Reading an antibody interface with a DUF1798 protein

The surface this antibody Fv covers is mostly helical, with glutamates and arginines set among a few leucines, and some loop residues alongside. It belongs to a DUF1798 domain-containing protein from Fictibacillus. Every structure and outcome here is computed, not measured.

Target: MLGWYTEGHTMNEVLLNKTELLILLLEEAREKFASRGEEAPDFFSEVKPFADKVRDTCDEWLPLAEEFANRTRANYIHGSQISAAAENLQSLSISALQPDMRERRFKDLASSVEYVLHQLRDGLKQDQTK

Starting design: VH: QVQLQESGAELVRPGASVKLSCKASGYSTKRVNINWVKQRPGQGLEWIGNIGIGNGKTNYNQKFKDKATLTVDKSSNTAYIQLSSPTSEDSAVYYCTRRHGVGYYWGQGTTLTVSA VL: DIQLTQSPALMSASPGEKVTMTCSASSSLAAVYWYQQKPRSSPKPWIYLASNLVSGVPARFSGSGSGTSYSLTISSMEAEDAATYYCQQSRNGILTFGGGTKLELK

A model of the two together, with the target as the first chain:
């Protein structure tokens, strides 16, 4: 059996839960960006805790998402887009509160991450029903 | 614990000055965005706009941009909504709400009654 | 610019009946939240990210959907479920609420 599970969850269920968590973390990054001031954030109390949570979640998510995308190509994105989304979300988590982060750049990166996460979530839900 | 404490109920005459408050406390307040939501009796929820406690930046629902003015006092972590030229259409419960973690926390609501 | 349309606006159900209500969006959404509101109370968080129950919400509730179409389901109506339910989305700091579905006990 190539799949694994925890406490009665399938590999697809674990991946779906982590994908949904990344969607929430992207929303949190957007809210942080909206709340930024002209002062630089405190790295250790404001930036690092959030960036670490995003990184840790991406580290758990990425191998599952890449494996799923490679197995199921019909309605899902390619593994290179998945790895880029993880990198971009981590970059957003570090830069969201930075005063000099450009609004256009932030929004473009956030949209590219959002697209990948939505495609994967939708694909996982379609796979469950079919 | 995250808390939003709203000011008490108000009864005013049309055209009188009205300013309602929402004090944020608990987890990190300088990065808080306070949303204001209106609900008329027996009706649904309408988003008015929001304001950042720490930066004073505002976003308004276009419907309310000429009715509501959002301000903050950073030192007390308090957001305010001021209603221009109140009419009976402004009689409603006004909620403040903010995101924290996976969800939104809501104040208890402030009832405003505008009566001739 | 996003509009949320809830259907039906008003419905009734007897104890034990399955209840389904919908929330339709004018464009694809990232996150959908559901609230339960009873008279003289603030809205209470009920479901987050379309399908996840808030802690303390009874297991008879479920949420589903993606893209532009979302639903809230009660597998077996109970008297305490009579309330108004609102869907909500948040994008770029802008909140949008559906018009609500009032659920009455028959």
């Amino acid at each position: 059996m190539l799949g694994w599970y925890t406490e009665g969850h399938t590999m697809n269920e674990v991946l779906l839960n982590k994908t949904e968590l990344l969607i929430l973390l992207l929303e949190e990054a957007r809210e942080k960006f909206a709340s930024r001031g002209e002062e630089a954030p405190d790295f250790f109390s404001e930036v690092k805790p959030f960036a670490d949570k995003v990184r840790d979640t991406c580290d758990e998510w990425l191998p599952l998402a890449e494996e799923f995308a490679n197995r199921t190509r019909a309605n899902y994105i390619h593994g290179s887009q998945i790895s880029a989304a993880a990198e971009n979300l981590q970059s957003l988590s570090i830069s969201a509160l930075q005063p000099d982060m450009r609004e256009r750049r932030f929004k473009d990166l956030a949209s590219s991450v959002e697209y990948v996460l939505h495609q994967l979530r939708d694909g996982l839900k379609q796979d469950q029903t079919k | 614990q995250v808390q939003l404490q709203e000011s008490g109920a108000e009864l005013v005459r049309p055209g009188a000055s009205v300013k309602l408050s929402c004090k944020a406390s608990g987890y990190s307040t300088k990065r808080v965005n306070i949303n204001w939501v209106k609900q008329r009796p027996g009706q649904g929820l309408e988003w008015i706009g929001n304001i950042g406690i720490g930066n004073g930046k505002t976003n308004y629902n276009q419907k309310f941009k000429d009715k509501a003015t959002l301000t903050v006092d950073k030192s007390s972590n308090t957001a305010y909504i001021q209603l221009s030229s109140p009419t009976s259409e402004d009689s409603a419960v006004y909620y403040c709400t903010r995101r924290h973690g996976v969800g939104y926390y809501w104040g208890q609501g402030t009832t405003l009654t505008v009566s001739a | 610019d996003i509009q949320l349309t809830q259907s039906p606006a008003l419905m009734s159900a007897s104890p034990g009946e399955k209840v389904t209500m919908t929330c339709s969006a004018s464009s694809s959404l990232a996150a959908v939240y559901w609230y339960q509101q009873k008279p003289r109370s603030s809205p209470k968080p009920w479901i987050y990210l379309a399908s996840n129950l808030v802690s303390g919400v009874p297991a008879r509730f479920s949420g589903s959907g993606s893209g532009t179409s979302y639903s809230l389901t009660i597998s077996s109506m109970e008297a305490e479920d009579a309330a108004t339910y609102y869907c909500q989305q948040s994008r770029n700091g802008i909140l949008t609420f559906g018009g609500g579905t009032k659920l009455e006990l028959k």

Numbering runs sequentially along each chain. Antibody residues are marked heavy or light; all others are the target's. The starting design is the first running best.

Q: Trial 1 combines heavy K57→R and heavy R99→G. The lysine sits near the like-charged R36, while the CDR-H3 arginine bridges to E31, hydrogen-bonds to the L24 backbone and lies against E27 and E28. What happens?

A: Predicted binding is weaker, and the complex cannot be placed reliably. Losing a positive side chain among glutamates is a plausible cause, though either mutation could contribute.

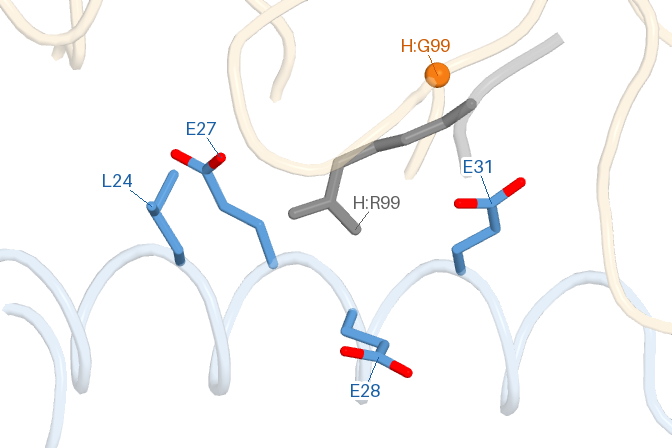
Heavy R99→G near L24, E27, E28 and E31, with the old side chain gray, the new one orange and target residues blue. Only one of the repeated predictions is pictured each time, with dashes for its possible hydrogen bonds; a bond that most other predictions lack is treated as absent in the text.

Q: Trial 2 makes light N52→L in CDR-L2, where the asparagine only grazes E20. Does it matter?

A: Predicted affinity falls, with no dependable pose. So faint a contact does little to explain this.

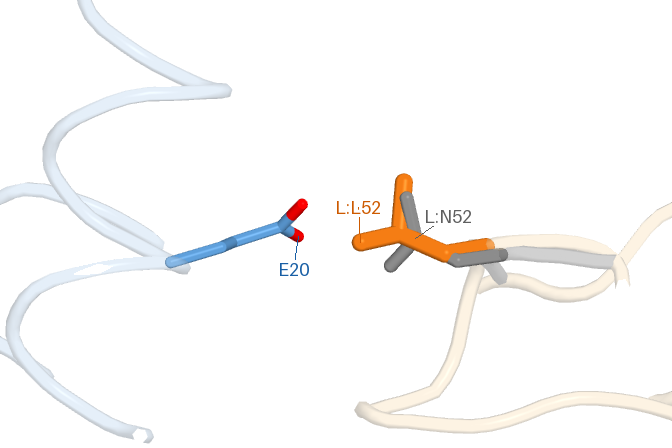
Light N52→L beside E20.

Q: Heavy R31, in CDR-H1, forms a salt bridge with E46 and rests on L97. How does heavy R31→N fare in trial 3?

A: It is predicted to weaken binding greatly, and the pose is uncertain. Asparagine probably lacks the charge and reach that suit E46.

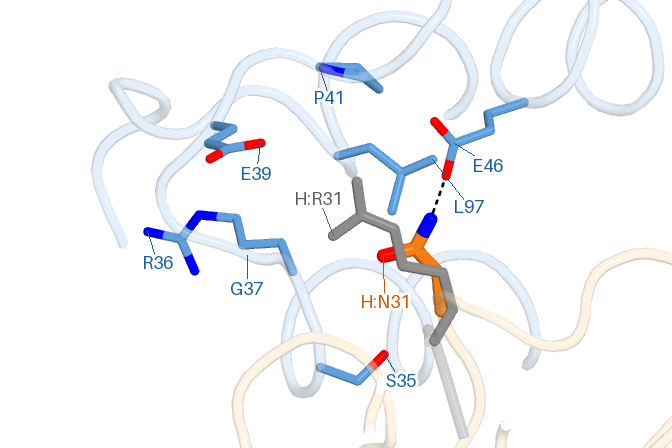
Heavy R31→N near S35, E46 and L97.

Q: Trial 4 pairs heavy V102→F with light R91→K. The valine contacts L24, and the arginine bridges to E114. What is the net effect?

A: Predicted binding is about the same. The phenylalanine reaches L21 as well as L24, while the lysine hardly meets E114. A gain may offset a loss, and neither mutation is kept.

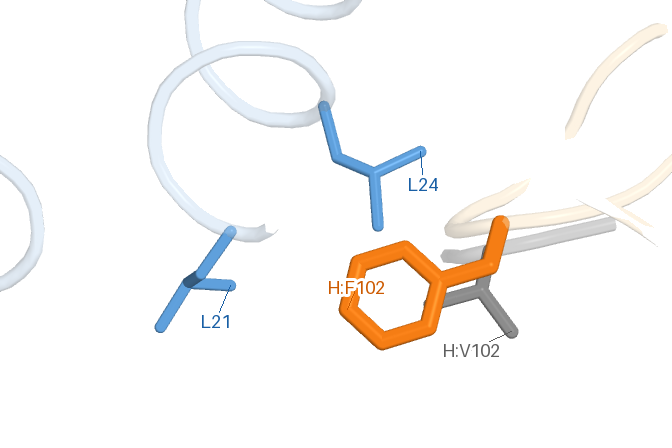
Heavy V102→F with L21 and L24.

Q: Light A31, in CDR-L1, has no consistent target contact. What does light A31→L do in trial 5?

A: Predicted affinity rises sharply, making this the running best. The leucine settles against L24 and E27, probably covering greasy surface that alanine cannot reach. Light S28 also gains hydrogen bonds to H118 and R121, although heavy R99 loses its bond to the L24 backbone.

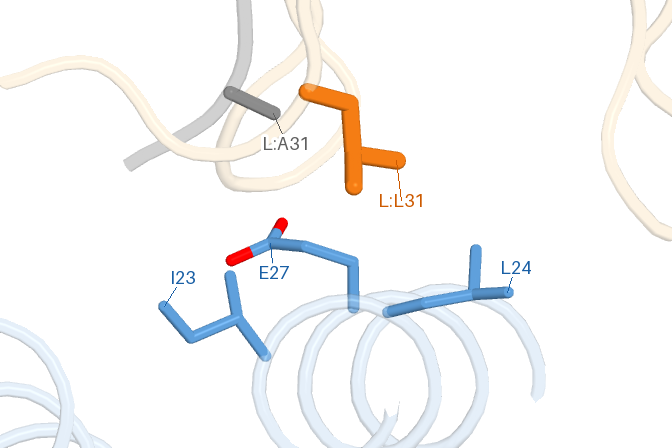
Light A31→L among I23, L24 and E27.

Q: Trial 6 applies heavy R31→N and heavy K57→N to this design. The arginine contacts S35 and L97 and bridges to E46; the lysine just brushes A34. What follows?

A: The pair is predicted to weaken binding. Heavy N31 keeps L97 and hydrogen-bonds to S35 and E46, while heavy N57 remains marginal. A neutral hydrogen bond seems a poor substitute for the salt bridge.

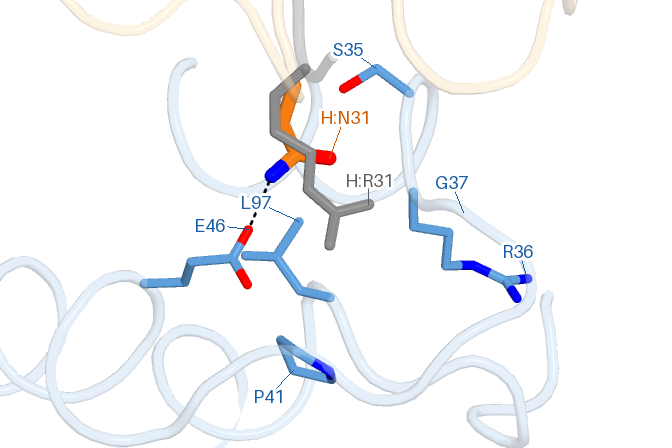
Heavy R31→N with S35, E46 and L97.

Q: Trial 7 makes heavy R31→S and heavy R99→E. The first arginine pairs with E46, the second with E28 and E31. How does the design respond?

A: Predicted binding is much weaker, and no trustworthy pose emerges. Both arginines' salt bridges become impossible, and the new glutamate would presumably be repelled by its acidic neighbours.

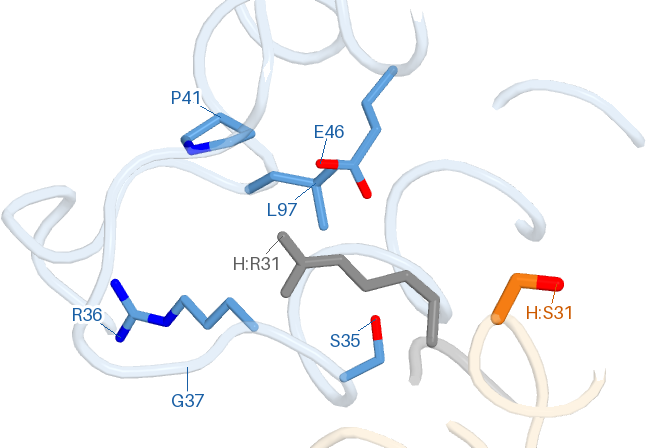
Heavy R31→S near S35, E46 and L97, with the variant laid onto the earlier design's pose.

Q: In trial 8, heavy R99→Y replaces the partner of E28 and E31, and heavy V102→M replaces a residue that now only skims L24. What results?

A: Predicted affinity falls, and the pose shifts. The tyrosine lies against E27 and E31, while the methionine adds little at L24. The missing charge may again be responsible, though the mutations are not separated.

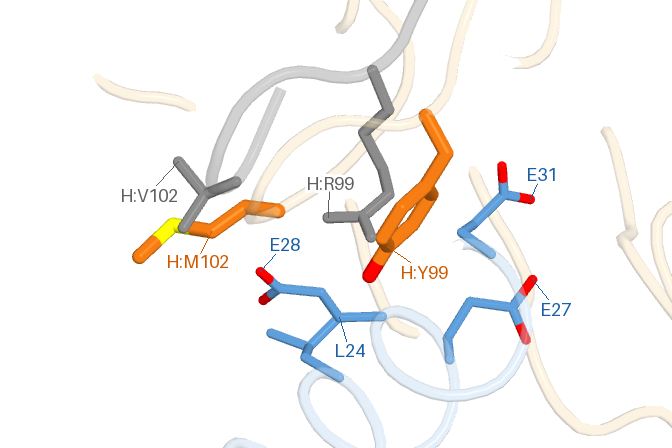
Heavy R99→Y and heavy V102→M with L24, E27, E28 and E31.

Q: Light N92, in CDR-L3, hydrogen-bonds to E27 through its backbone and leans on R30. What comes of light N92→R in trial 9?

A: Predicted binding is far weaker. The new arginine sits close to R30, suggesting repulsion. The bond to E27 disappears, as do those from light S28.

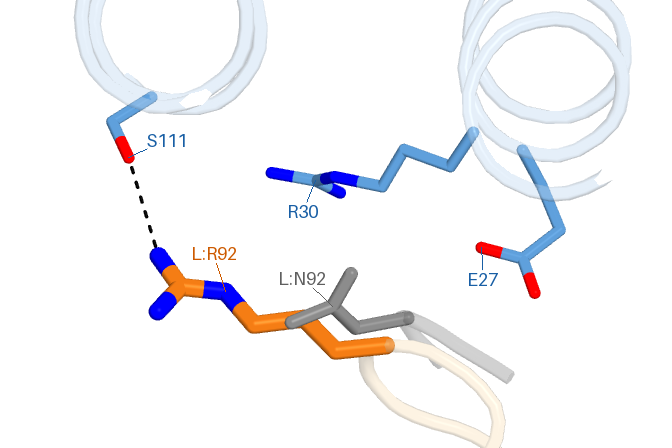
Light N92→R near E27, R30 and S111.

Q: Trial 10 combines light S28→N and light R91→K. The serine hydrogen-bonds to H118 and R121; the arginine, near R30, lies against E114 and bridges to it. What changes?

A: Together they are predicted to weaken binding. The asparagine finds no steady partner, and the lysine keeps the bridge but loses the broader contact with E114. Either loss could matter.

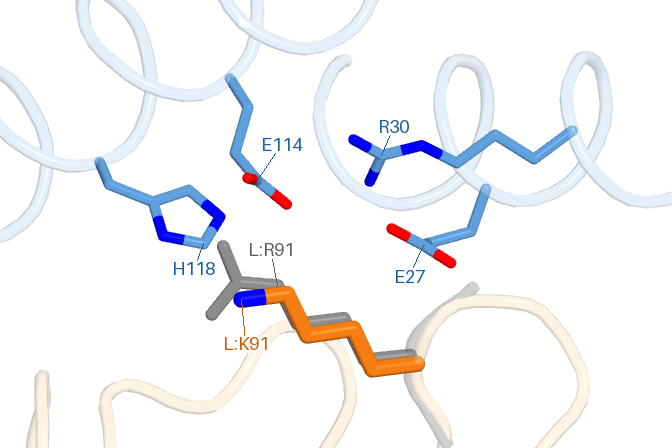
Light R91→K among E27, R30, E114 and H118.

Q: Trial 11 makes light L29→T and light N92→L. The old residues hydrogen-bond through their backbones to R121 and E27 respectively, and the asparagine also touches R30. What is expected?

A: Predicted affinity falls steeply. The threonine keeps the R121 bond; the leucine touches R30 but loses E27. As in trial 9, replacing this asparagine may disturb the loop's fit, though the threonine could share responsibility.

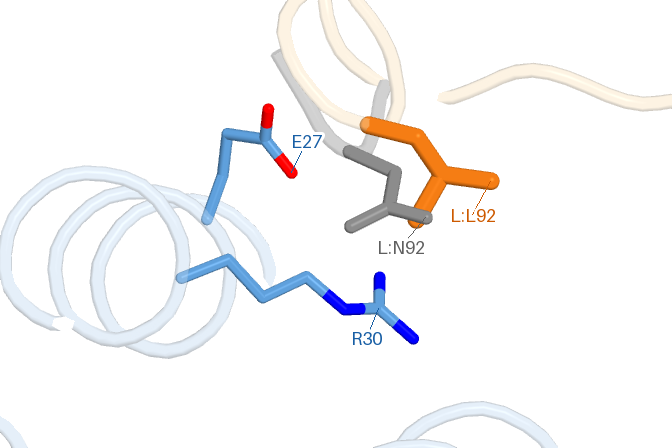
Light N92→L with E27 and R30.

Q: Trial 12 tests heavy K57→N alone, at the CDR-H2 position that brushes A34. What does it show?

A: Predicted binding is essentially unchanged, and the running best stands. The asparagine is just as peripheral, which points to heavy R31→N as the costly mutation in trial 6.

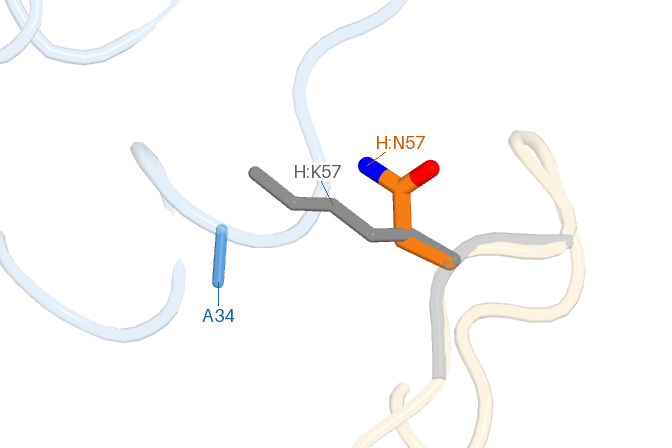
Heavy K57→N beside A34.

Q: Trial 13 joins heavy N33→W, in CDR-H1, with light S90→L, in CDR-L3. The asparagine scarcely reaches E31 and S35, and the serine scarcely reaches E27. How do larger residues fare?

A: They are predicted to strengthen binding, and both enter the running best. The tryptophan covers E31, A34 and S35 and hydrogen-bonds to the E31 backbone, while the leucine meets E27. Both plausibly fill spare room, so neither gets sole credit. Light S28 loses its hydrogen bonds, but the light A30 backbone picks up R121.

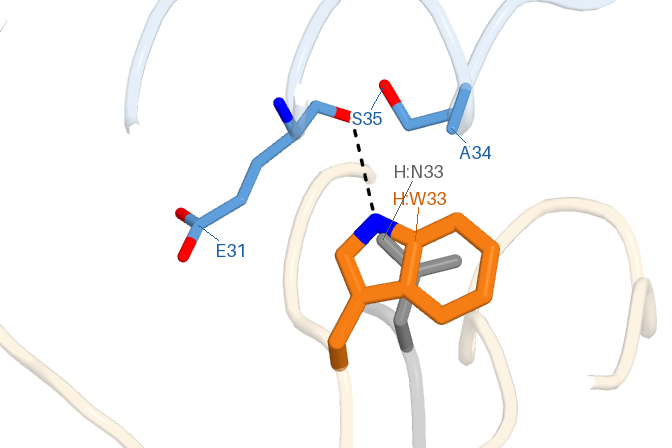
Heavy N33→W with E31, A34 and S35.

Q: Light L31 now nestles against I23 and L24. What does light L31→F do in trial 14?

A: Predicted affinity drops sharply. The ring touches the same residues, but heavy R99 loses L24, light N52 loses a hydrogen bond to N17, and light S66 loses R121. Its bulk may unsettle the surrounding fit.

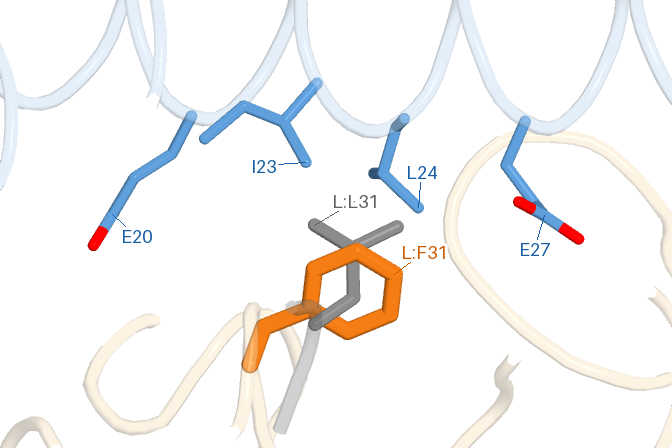
Light L31→F among E20, I23, L24 and E27.

Q: Trial 15 makes light S28→V, where the serine now lies only loosely by H118 and R121. What is the effect?

A: Predicted binding holds about level, and the mutation is not kept. The valine grazes H118. The N17 bond and the light S66 contact with R121 vanish here too, so those losses alone probably do not explain trial 14.

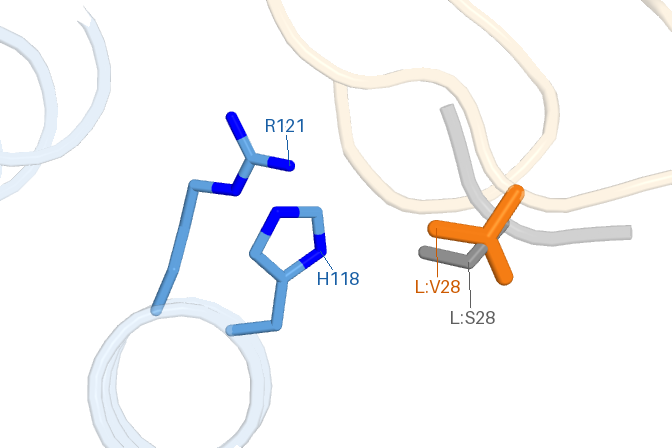
Light S28→V near H118 and R121.

The overall best is the trial 13 design, carrying light A31→L, heavy N33→W and light S90→L. Its modelled interface is confident, and its predicted binding is far stronger than the start's.

Final design: VH: QVQLQESGAELVRPGASVKLSCKASGYSTKRVWINWVKQRPGQGLEWIGNIGIGNGKTNYNQKFKDKATLTVDKSSNTAYIQLSSPTSEDSAVYYCTRRHGVGYYWGQGTTLTVSA VL: DIQLTQSPALMSASPGEKVTMTCSASSSLALVYWYQQKPRSSPKPWIYLASNLVSGVPARFSGSGSGTSYSLTISSMEAEDAATYYCQQLRNGILTFGGGTKLELK

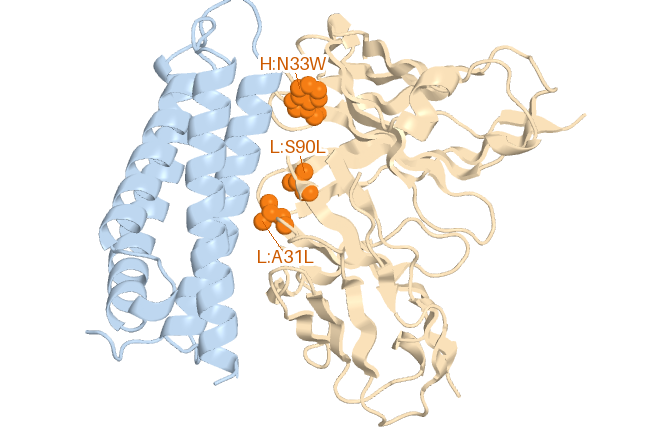
The whole final complex, with the target pale blue, the binder pale orange and side chains that differ from the start as orange spheres.

The predictions favor arginine at heavy 31, facing E46, and probably at heavy 99, facing E31, although the latter is only changed alongside other mutations. The greasy I23 and L24 patch is best served by leucine at light 31, with alanine apparently too small and phenylalanine too bulky. Tryptophan at heavy 33 and leucine at light 90 are favored as a pair, covering the helix from E27 to S35.

They also favor keeping asparagine at light 92, beside E27 and R30, and at light 52, near N17. Light R91 supplies a salt bridge to E114, with no evident gain from lysine. Heavy 57 tolerates asparagine, and light 28 tolerates valine in the final design. The changes to avoid are removing positive charge opposite the glutamates, placing arginine at light 92 against R30, and overfilling the space beside L24 from light 31.